The target was an archaeal ArnR1-like winged helix-turn-helix domain-containing protein.

Target sequence: MDLEKAIMKRFLRKLINLNIWGGRHTELKNLQKALPSHLRGTKDAKKAVKSLINKGFLNIKPSTGEKHVSLNSHKKQEIYNFLEGK

Starting nanobody, numbered sequentially along its chain: QVQLQESGGGLVQAGGSLRLSCTTSGFTSSIEFVSWFRQAPGEEREFVGAIGRTGGSADYADSVKGRFTISRDNAKNTFYLQMNSLKTEDTAVYYCAALARSAYDISESDYYWGQGTQVTVSS

Predicted starting complex, target first:
Amino acid sequence: MDLEKAIMKRFLRKLINLNIWGGRHTELKNLQKALPSHLRGTKDAKKAVKSLINKGFLNIKPSTGEKHVSLNSHKKQEIYNFLEGK
Amino acid sequence: QVQLQESGGGLVQAGGSLRLSCTTSGFTSSIEFVSWFRQAPGEEREFVGAIGRTGGSADYADSVKGRFTISRDNAKNTFYLQMNSLKTEDTAVYYCAALARSAYDISESDYYWGQGTQVTVSS
Repeated sequence: MDLEKAIMKRFLRKLINLNIWGGRHTELKNLQKALPSHLRGTKDAKKAVKSLINKGFLNIKPSTGEKHVSLNSHKKQEIYNFLEGK
Repeated sequence: QVQLQESGGGLVQAGGSLRLSCTTSGFTSSIEFVSWFRQAPGEEREFVGAIGRTGGSADYADSVKGRFTISRDNAKNTFYLQMNSLKTEDTAVYYCAALARSAYDISESDYYWGQGTQVTVSS
């Protein structure tokens, strides 16, 4: 499991643990708290967010300020399969 | 639980090279990534770099990019920090640390730490 994939899995587990699905949202900055502070905002952390969006696992909500994210409830099985390494 | 042990520290001249080892044991399949840190006397602990458990790409602090390389051996229990073009500013105790997955862990506070190995770079 490479570093980007490990970061992606930590992001998914944080959102699952907080029950952030569909209409529930959290700030993108709060997602970074799944990582040790020295990894927050790094290229690998940013790549991990982009990869989760590209896979359809994360929804981004437009806002006038901070971006908000939630897990895509239509991809629930695929998200759990990814966490299990399937 | 995961246990870590650093080795390979020592005295080296500026411009020289040194390779540190981090041997992991215990529940190593739970490791998500391994990080290297360093701490000079009177300074805060500084992030050096990180690599995923299976190897592959790594991320580095700006102060060491291009000079330091993190790798993993094929046996899966040892990680390396190759330090090249060493400067006196690289003098520190170097620590390896593993972040492991747990059922209840959603925070960064669950690092497992090694004891540290001293690196001294003389001019």

All structures and effects on binding described here were computed, not measured.

The first trial put leucine in place of Glu108 and valine in place of Tyr111, both in the binder's CDR3. Glu108 had formed a salt bridge with target Arg40, while Tyr111 had lain against target Pro36 and His38, hydrogen bonding to the histidine. The variant was predicted to bind more weakly than the starting design, which remained the running best. It could not be placed reliably on the target, perhaps because neither new side chain could supply the former polar bonds.

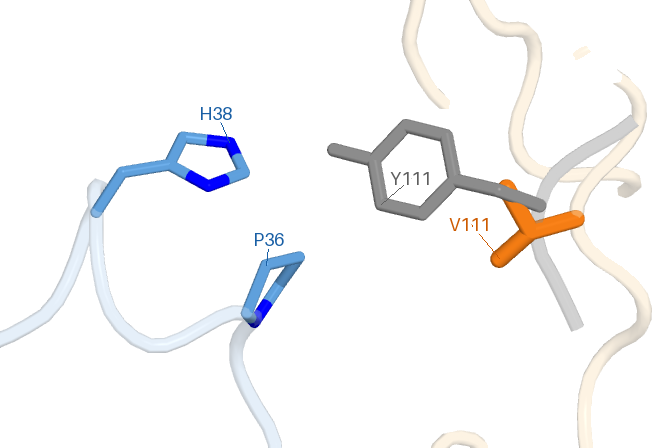
Valine in place of Tyr111, overlaid on the earlier pose near target Pro36 and His38, with the old side chain gray, the new orange and target residues blue. Here and below, any dashes link polar atoms that lie close in one sampled model; the text counts only contacts that most of the models share.

Next came leucine in place of Ala58 in CDR2 and glutamate in place of Leu99 in CDR3. Ala58 had grazed target Asp44, and Leu99 had rested on target Arg10 and Pro36. The calculation strongly disfavored the pair and found no dependable binding position. Although glutamate can pair with arginine, burying its charge against a proline may have been costly.

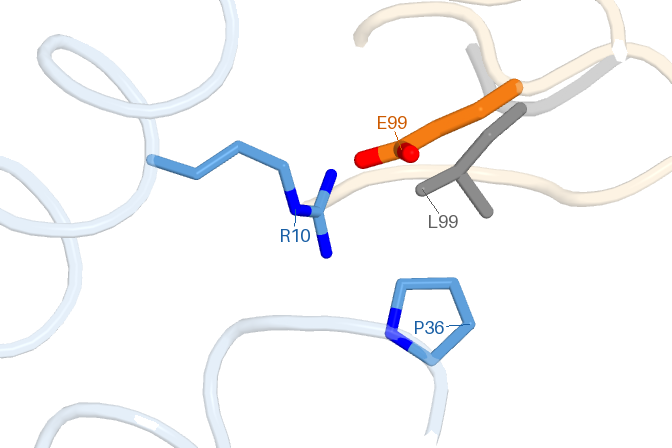
Glutamate in place of Leu99, overlaid on the earlier pose near target Arg10 and Pro36.

The third trial changed CDR3, with aspartate in place of Ser102 and proline in place of Ile106. Ser102 had lacked any lasting contact, and Ile106 had only brushed target residues including Lys33 and Ala34. This design was predicted to bind more tightly and became the running best. Pro106 settled against target Ala34, Leu35 and Pro36, while Asp102 stayed unengaged. The backbone of binder Ala103 also gained a hydrogen bond to target Arg10. Proline's rigid ring may have shaped the loop to fit, though neither mutation was tested alone.

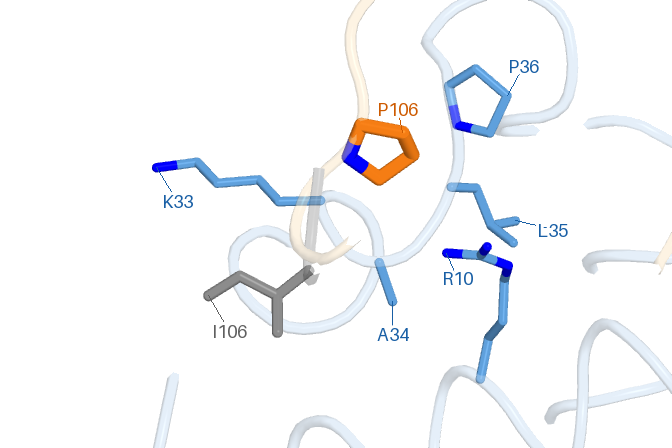
Proline in place of Ile106 near target Ala34, Leu35 and Pro36, with the old binder overlaid on the new pose.

Aspartate in place of Thr54 followed, in CDR2. The threonine had touched target Met1 and hydrogen bonded to the backbone of Met1 and Asp2. The calculation favored the mutation, and it joined the running best. Asp54 held target Met1 through packing and hydrogen bonds, now including one between backbones, and binder Asp59 gained a hydrogen bond to target Thr42. A short polar side chain apparently suited the exposed backbone at the start of the target chain.

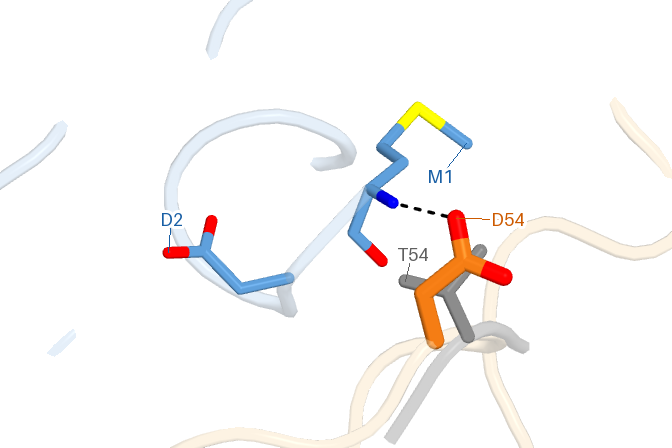
Aspartate in place of Thr54 beside target Met1 and Asp2.

The fifth trial combined glycine in place of Arg53 in CDR2 with lysine in place of Arg101 in CDR3. Arg53 had lightly touched target Met1, and Arg101 had skimmed target Arg10 and Arg13. Predicted binding was far weaker, so neither was kept. Lys101 bonded to target Arg10 through its backbone but pressed a positive charge close to Arg13, and binder Glu32 and Asp54 each lost an interaction with target Met1. Charge repulsion or a looser CDR2 could have been responsible.

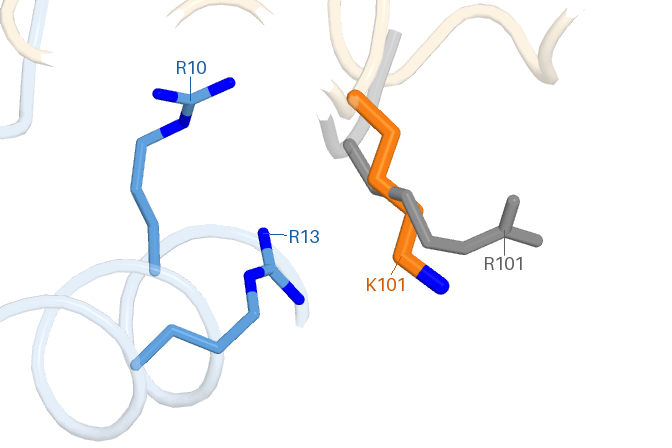
Lysine in place of Arg101 beside target Arg10 and Arg13.

Tryptophan in place of Gly52 in CDR2 was then paired with isoleucine in place of Pro106. Gly52 had sat just within reach of target Met1, Asp2 and Leu3, and Pro106 had covered target Ala34 through Pro36. The variant was heavily disfavored by the calculation, and no trustworthy complex emerged. Tryptophan may have been too large for the space, and the loop may have missed its proline.

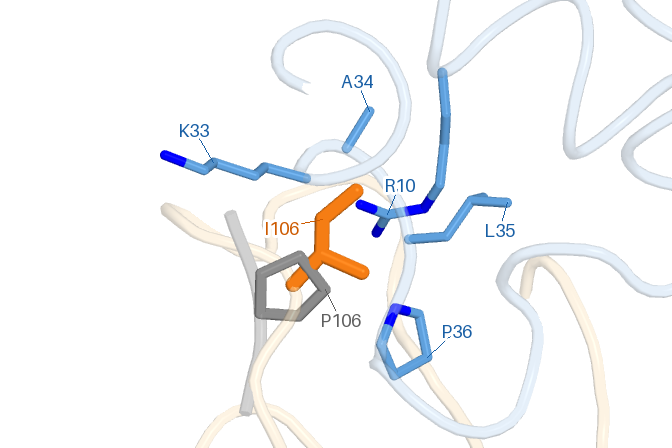
Isoleucine in place of Pro106, overlaid on the earlier pose near target Ala34, Leu35 and Pro36.

The seventh trial put tyrosine in place of Phe33 in CDR1 and arginine in place of Tyr111. Phe33 had nestled against target Leu3, Pro36 and Leu39, and Tyr111 against target Pro36 and His38. This design was predicted to bind much more weakly, and its placement was uncertain. Both mutations added polarity where aromatic rings had been packed, which probably suited that largely nonpolar surface poorly.

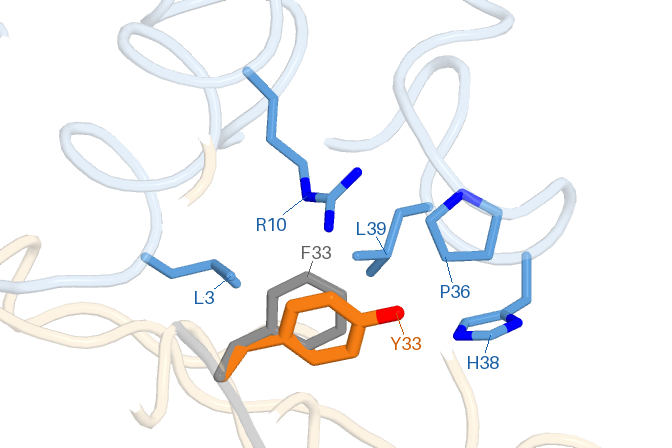
Tyrosine in place of Phe33, overlaid on the earlier pose near target Leu3, Pro36 and Leu39.

Leucine in place of Ala100 and proline in place of Arg101 came next, in CDR3. Ala100 had made a backbone hydrogen bond to target Arg10, while Arg101 had scarcely reached target Arg10 and Arg13. Favored by the calculation, this became the running best. The new residues kept the same contacts, and binder Ser57 gained a hydrogen bond to target Lys43. Local contacts did not explain the gain, but a stiffer loop or less positive charge near the target's arginines may have helped.

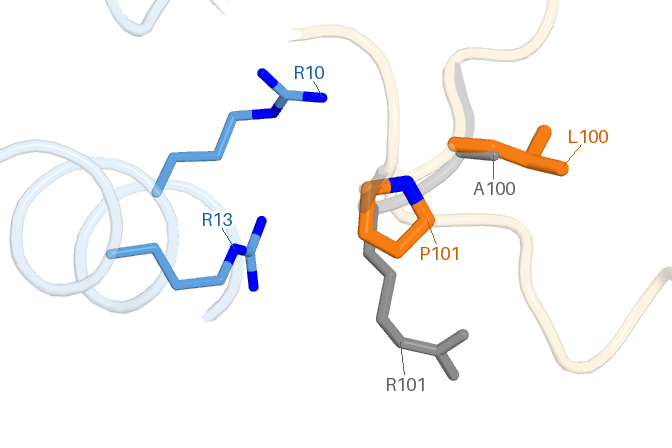
Leucine in place of Ala100 and proline in place of Arg101 beside target Arg10 and Arg13.

The ninth trial put isoleucine in place of Asp54, which had held target Met1, and lysine in place of Pro101, which had grazed target Arg10 and Arg13. Modelled binding fell far below the running best. Ile54 lost the bonds to target Met1 and merely brushed Asp2, while the Lys101 backbone bonded to target Arg13. Losing a polar anchor and restoring a positive charge were both plausible causes.

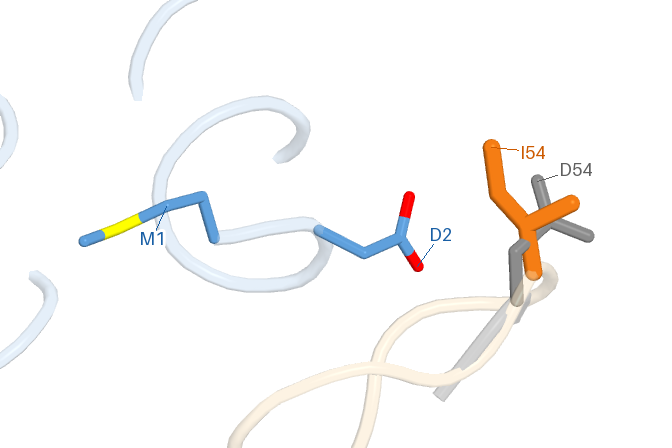
Isoleucine in place of Asp54 beside target Met1 and Asp2.

Glutamate in place of Asp59 was tested alone. This CDR2 aspartate had contacted target Leu3, Thr42, Lys43 and Asp44, forming a salt bridge with the lysine. Predicted binding was essentially unchanged, and the running best kept Asp59. Glu59 retained the salt bridge and reached target Leu39, but lost the hydrogen bond to Thr42 and stayed near the like charge of Asp44. Gains and losses seemed to cancel.

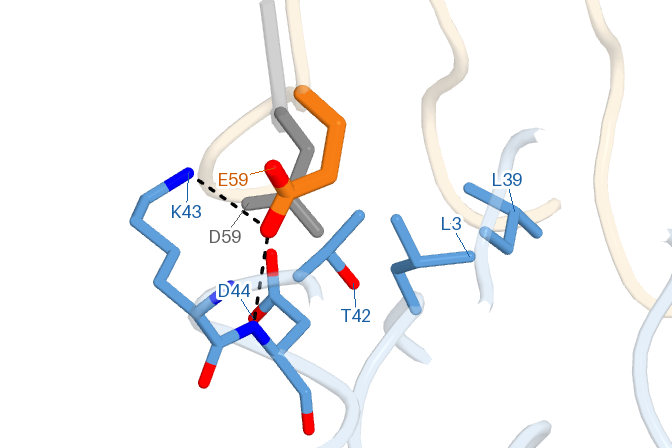
Glutamate in place of Asp59 among target Leu3, Leu39, Thr42, Lys43 and Asp44.

The eleventh trial put isoleucine in place of Glu32 in CDR1. Glu32 had leaned on target Met1 and Arg10 and formed salt bridges with Arg10 and Arg13. The calculation disfavored this by a wide margin. Ile32 made only glancing contacts, and several hydrogen bonds elsewhere disappeared. The acid's pairing with the arginines on this target helix was probably central to the interface.

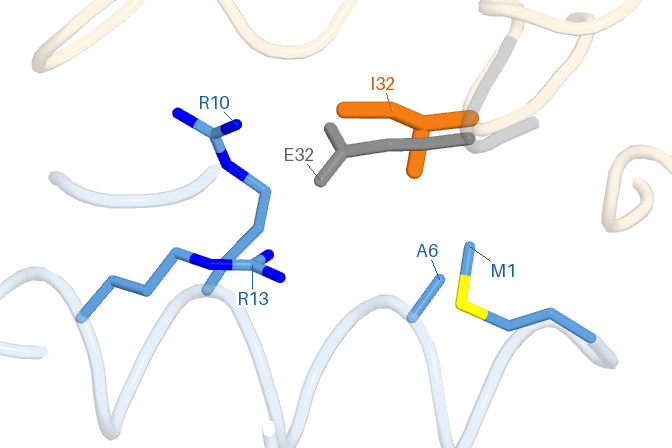
Isoleucine in place of Glu32 near target Met1, Ala6, Arg10 and Arg13.

Lysine in place of Leu99 altered the side chain resting on target Arg10 and Pro36. The variant was predicted to bind far more weakly, with no convincing docked arrangement. Lysine likely both spoiled the nonpolar packing and repelled the arginine.

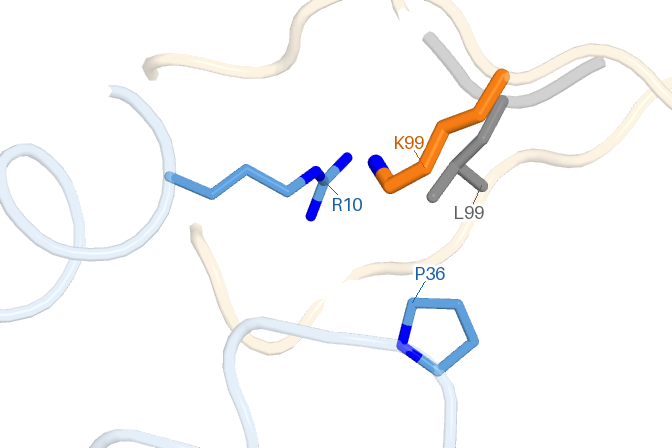
Lysine in place of Leu99, overlaid on the earlier pose near target Arg10 and Pro36.

The thirteenth trial put arginine in place of Leu99 and isoleucine in place of Pro101. The leucine had lain on target Arg10 and Pro36, and the proline had skimmed Arg10 and Arg13. The calculation strongly disfavored the combination and could not position it with confidence. A charge at position 99 was again a likely problem, although the lost proline may have contributed.

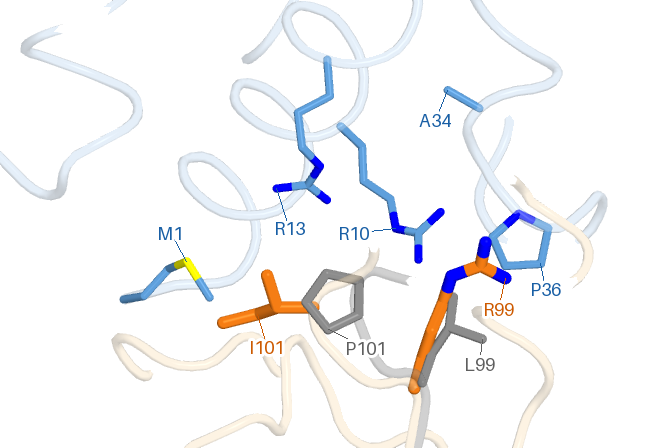
Arginine in place of Leu99 and isoleucine in place of Pro101, overlaid on the earlier pose near target Arg10, Arg13 and Pro36.

Serine in place of Asp102 and isoleucine in place of Pro106 then restored two starting residues. Asp102 had lacked a steady partner, whereas Pro106 had covered target Ala34 through Pro36. Predicted binding was much weaker. Ile106 still met target Arg10, Ala34 and Pro36, and both new residues formed backbone hydrogen bonds, but binder Ser57 and Asp59 lost contacts around target Lys43. The altered CDR3 may have made its contacts at the expense of CDR2.

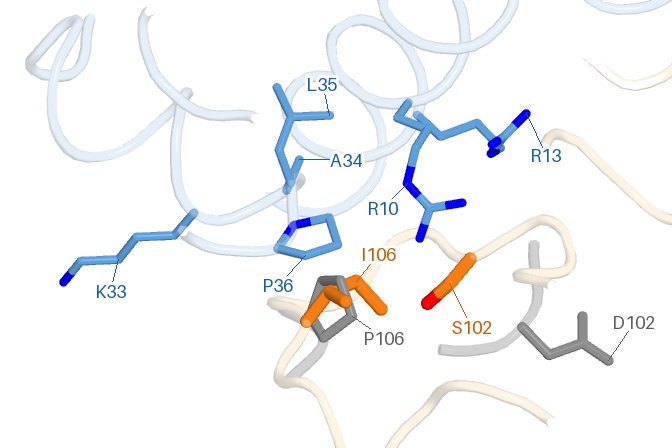
Serine in place of Asp102 and isoleucine in place of Pro106 near target Arg10, Arg13 and Lys33 through Pro36.

The fifteenth trial put aspartate in place of Glu32, the partner of target Arg10 and Arg13, and asparagine in place of Tyr104, a CDR3 residue that had grazed target Asn17. The pair was sharply disfavored by the calculation. Asp32 nevertheless kept the salt bridges, and Asn104 hydrogen bonded to target Lys14, so these contacts did not explain the drop. A shifted fit was possible, since binder Phe33 no longer rested on target Pro36.

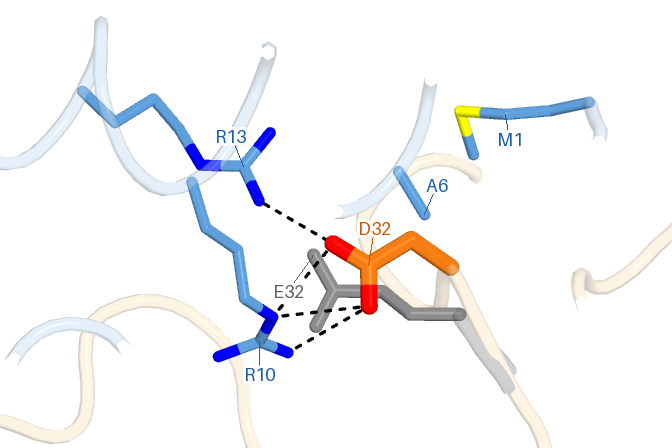
Aspartate in place of Glu32 near target Met1, Ala6, Arg10 and Arg13.

Glutamine in place of Glu32 was next combined with leucine in place of Asp59. Glu32 had paired with target Arg10 and Arg13, and Asp59 with target Lys43. The design was predicted to bind far more weakly. Gln32 hydrogen bonded to target Arg10 and Leu59 touched only Thr42, leaving none of those salt bridges. Neutral contacts apparently could not substitute for charge pairing.

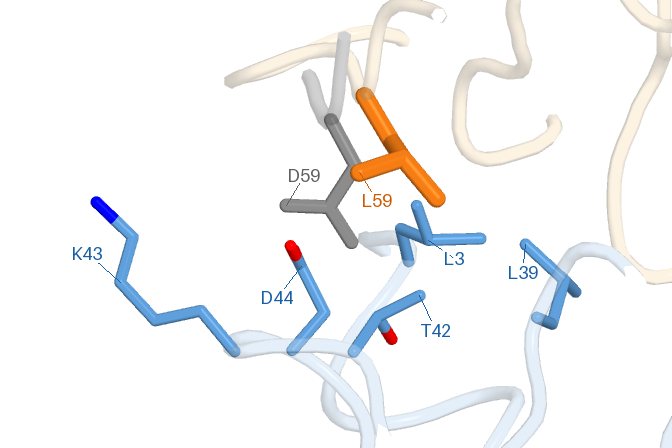
Leucine in place of Asp59 near target Thr42, Lys43 and Asp44.

The seventeenth trial put arginine in place of Glu32 and valine in place of Ala50 in CDR2. Glu32 had bridged target Arg10 and Arg13, and Ala50 had just reached target Leu3 and Leu39. The calculation heavily disfavored the variant and gave no reliable structure for the complex. The reversed charge probably repelled the target's arginines, and valine may have added crowding.

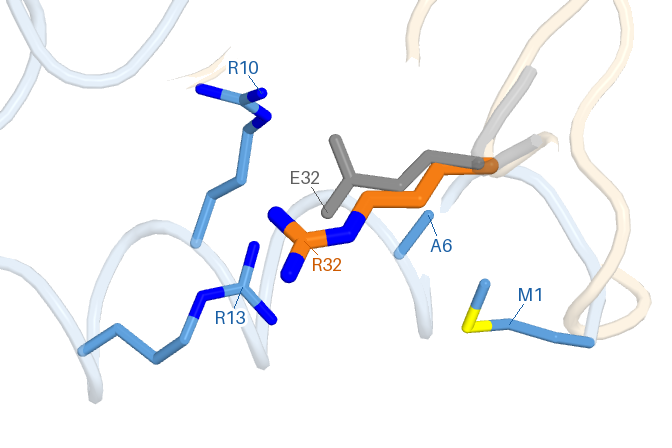
Arginine in place of Glu32, overlaid on the earlier pose near target Arg10 and Arg13.

The overall best came from the eighth trial and was predicted to bind far more tightly than the start, with a confidently modelled interface. Its new residues were Asp54, Leu100, Pro101, Asp102 and Pro106.

Final sequence: QVQLQESGGGLVQAGGSLRLSCTTSGFTSSIEFVSWFRQAPGEEREFVGAIGRDGGSADYADSVKGRFTISRDNAKNTFYLQMNSLKTEDTAVYYCAALLPDAYDPSESDYYWGQGTQVTVSS

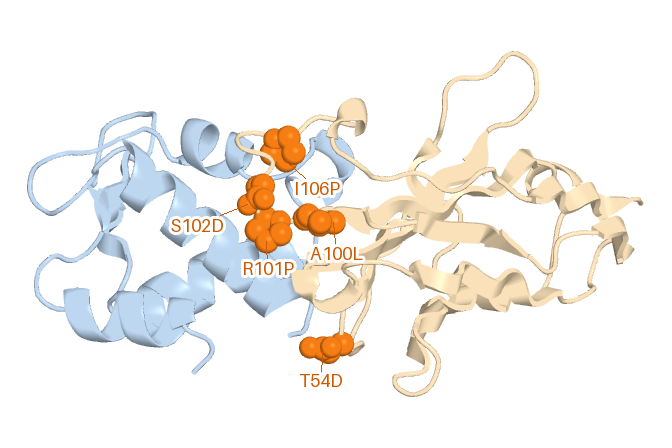
The final complex, with the target pale blue, the binder pale orange and side chains that differ from the start as orange spheres.

The predictions favored a binder with acidic side chains around a nonpolar center. Binder Glu32 paired with target Arg10 and Arg13, Asp54 held the backbone of target Met1, and either acid at position 59 served for target Lys43. In the center, binder Phe33, Leu99 and Tyr111, with framework Phe37 and Phe47, covered target Leu3, Pro36, His38 and Leu39. CDR3 prolines at 101 and 106 were favored, each alongside another mutation. The calculation disfavored designs with a neutral or positive residue at 32, a charge at 99, lysine at 101, added bulk at 52 or replacements for Phe33 and Tyr111, although only isoleucine at 32 and lysine at 99 were shown to weaken predicted binding on their own.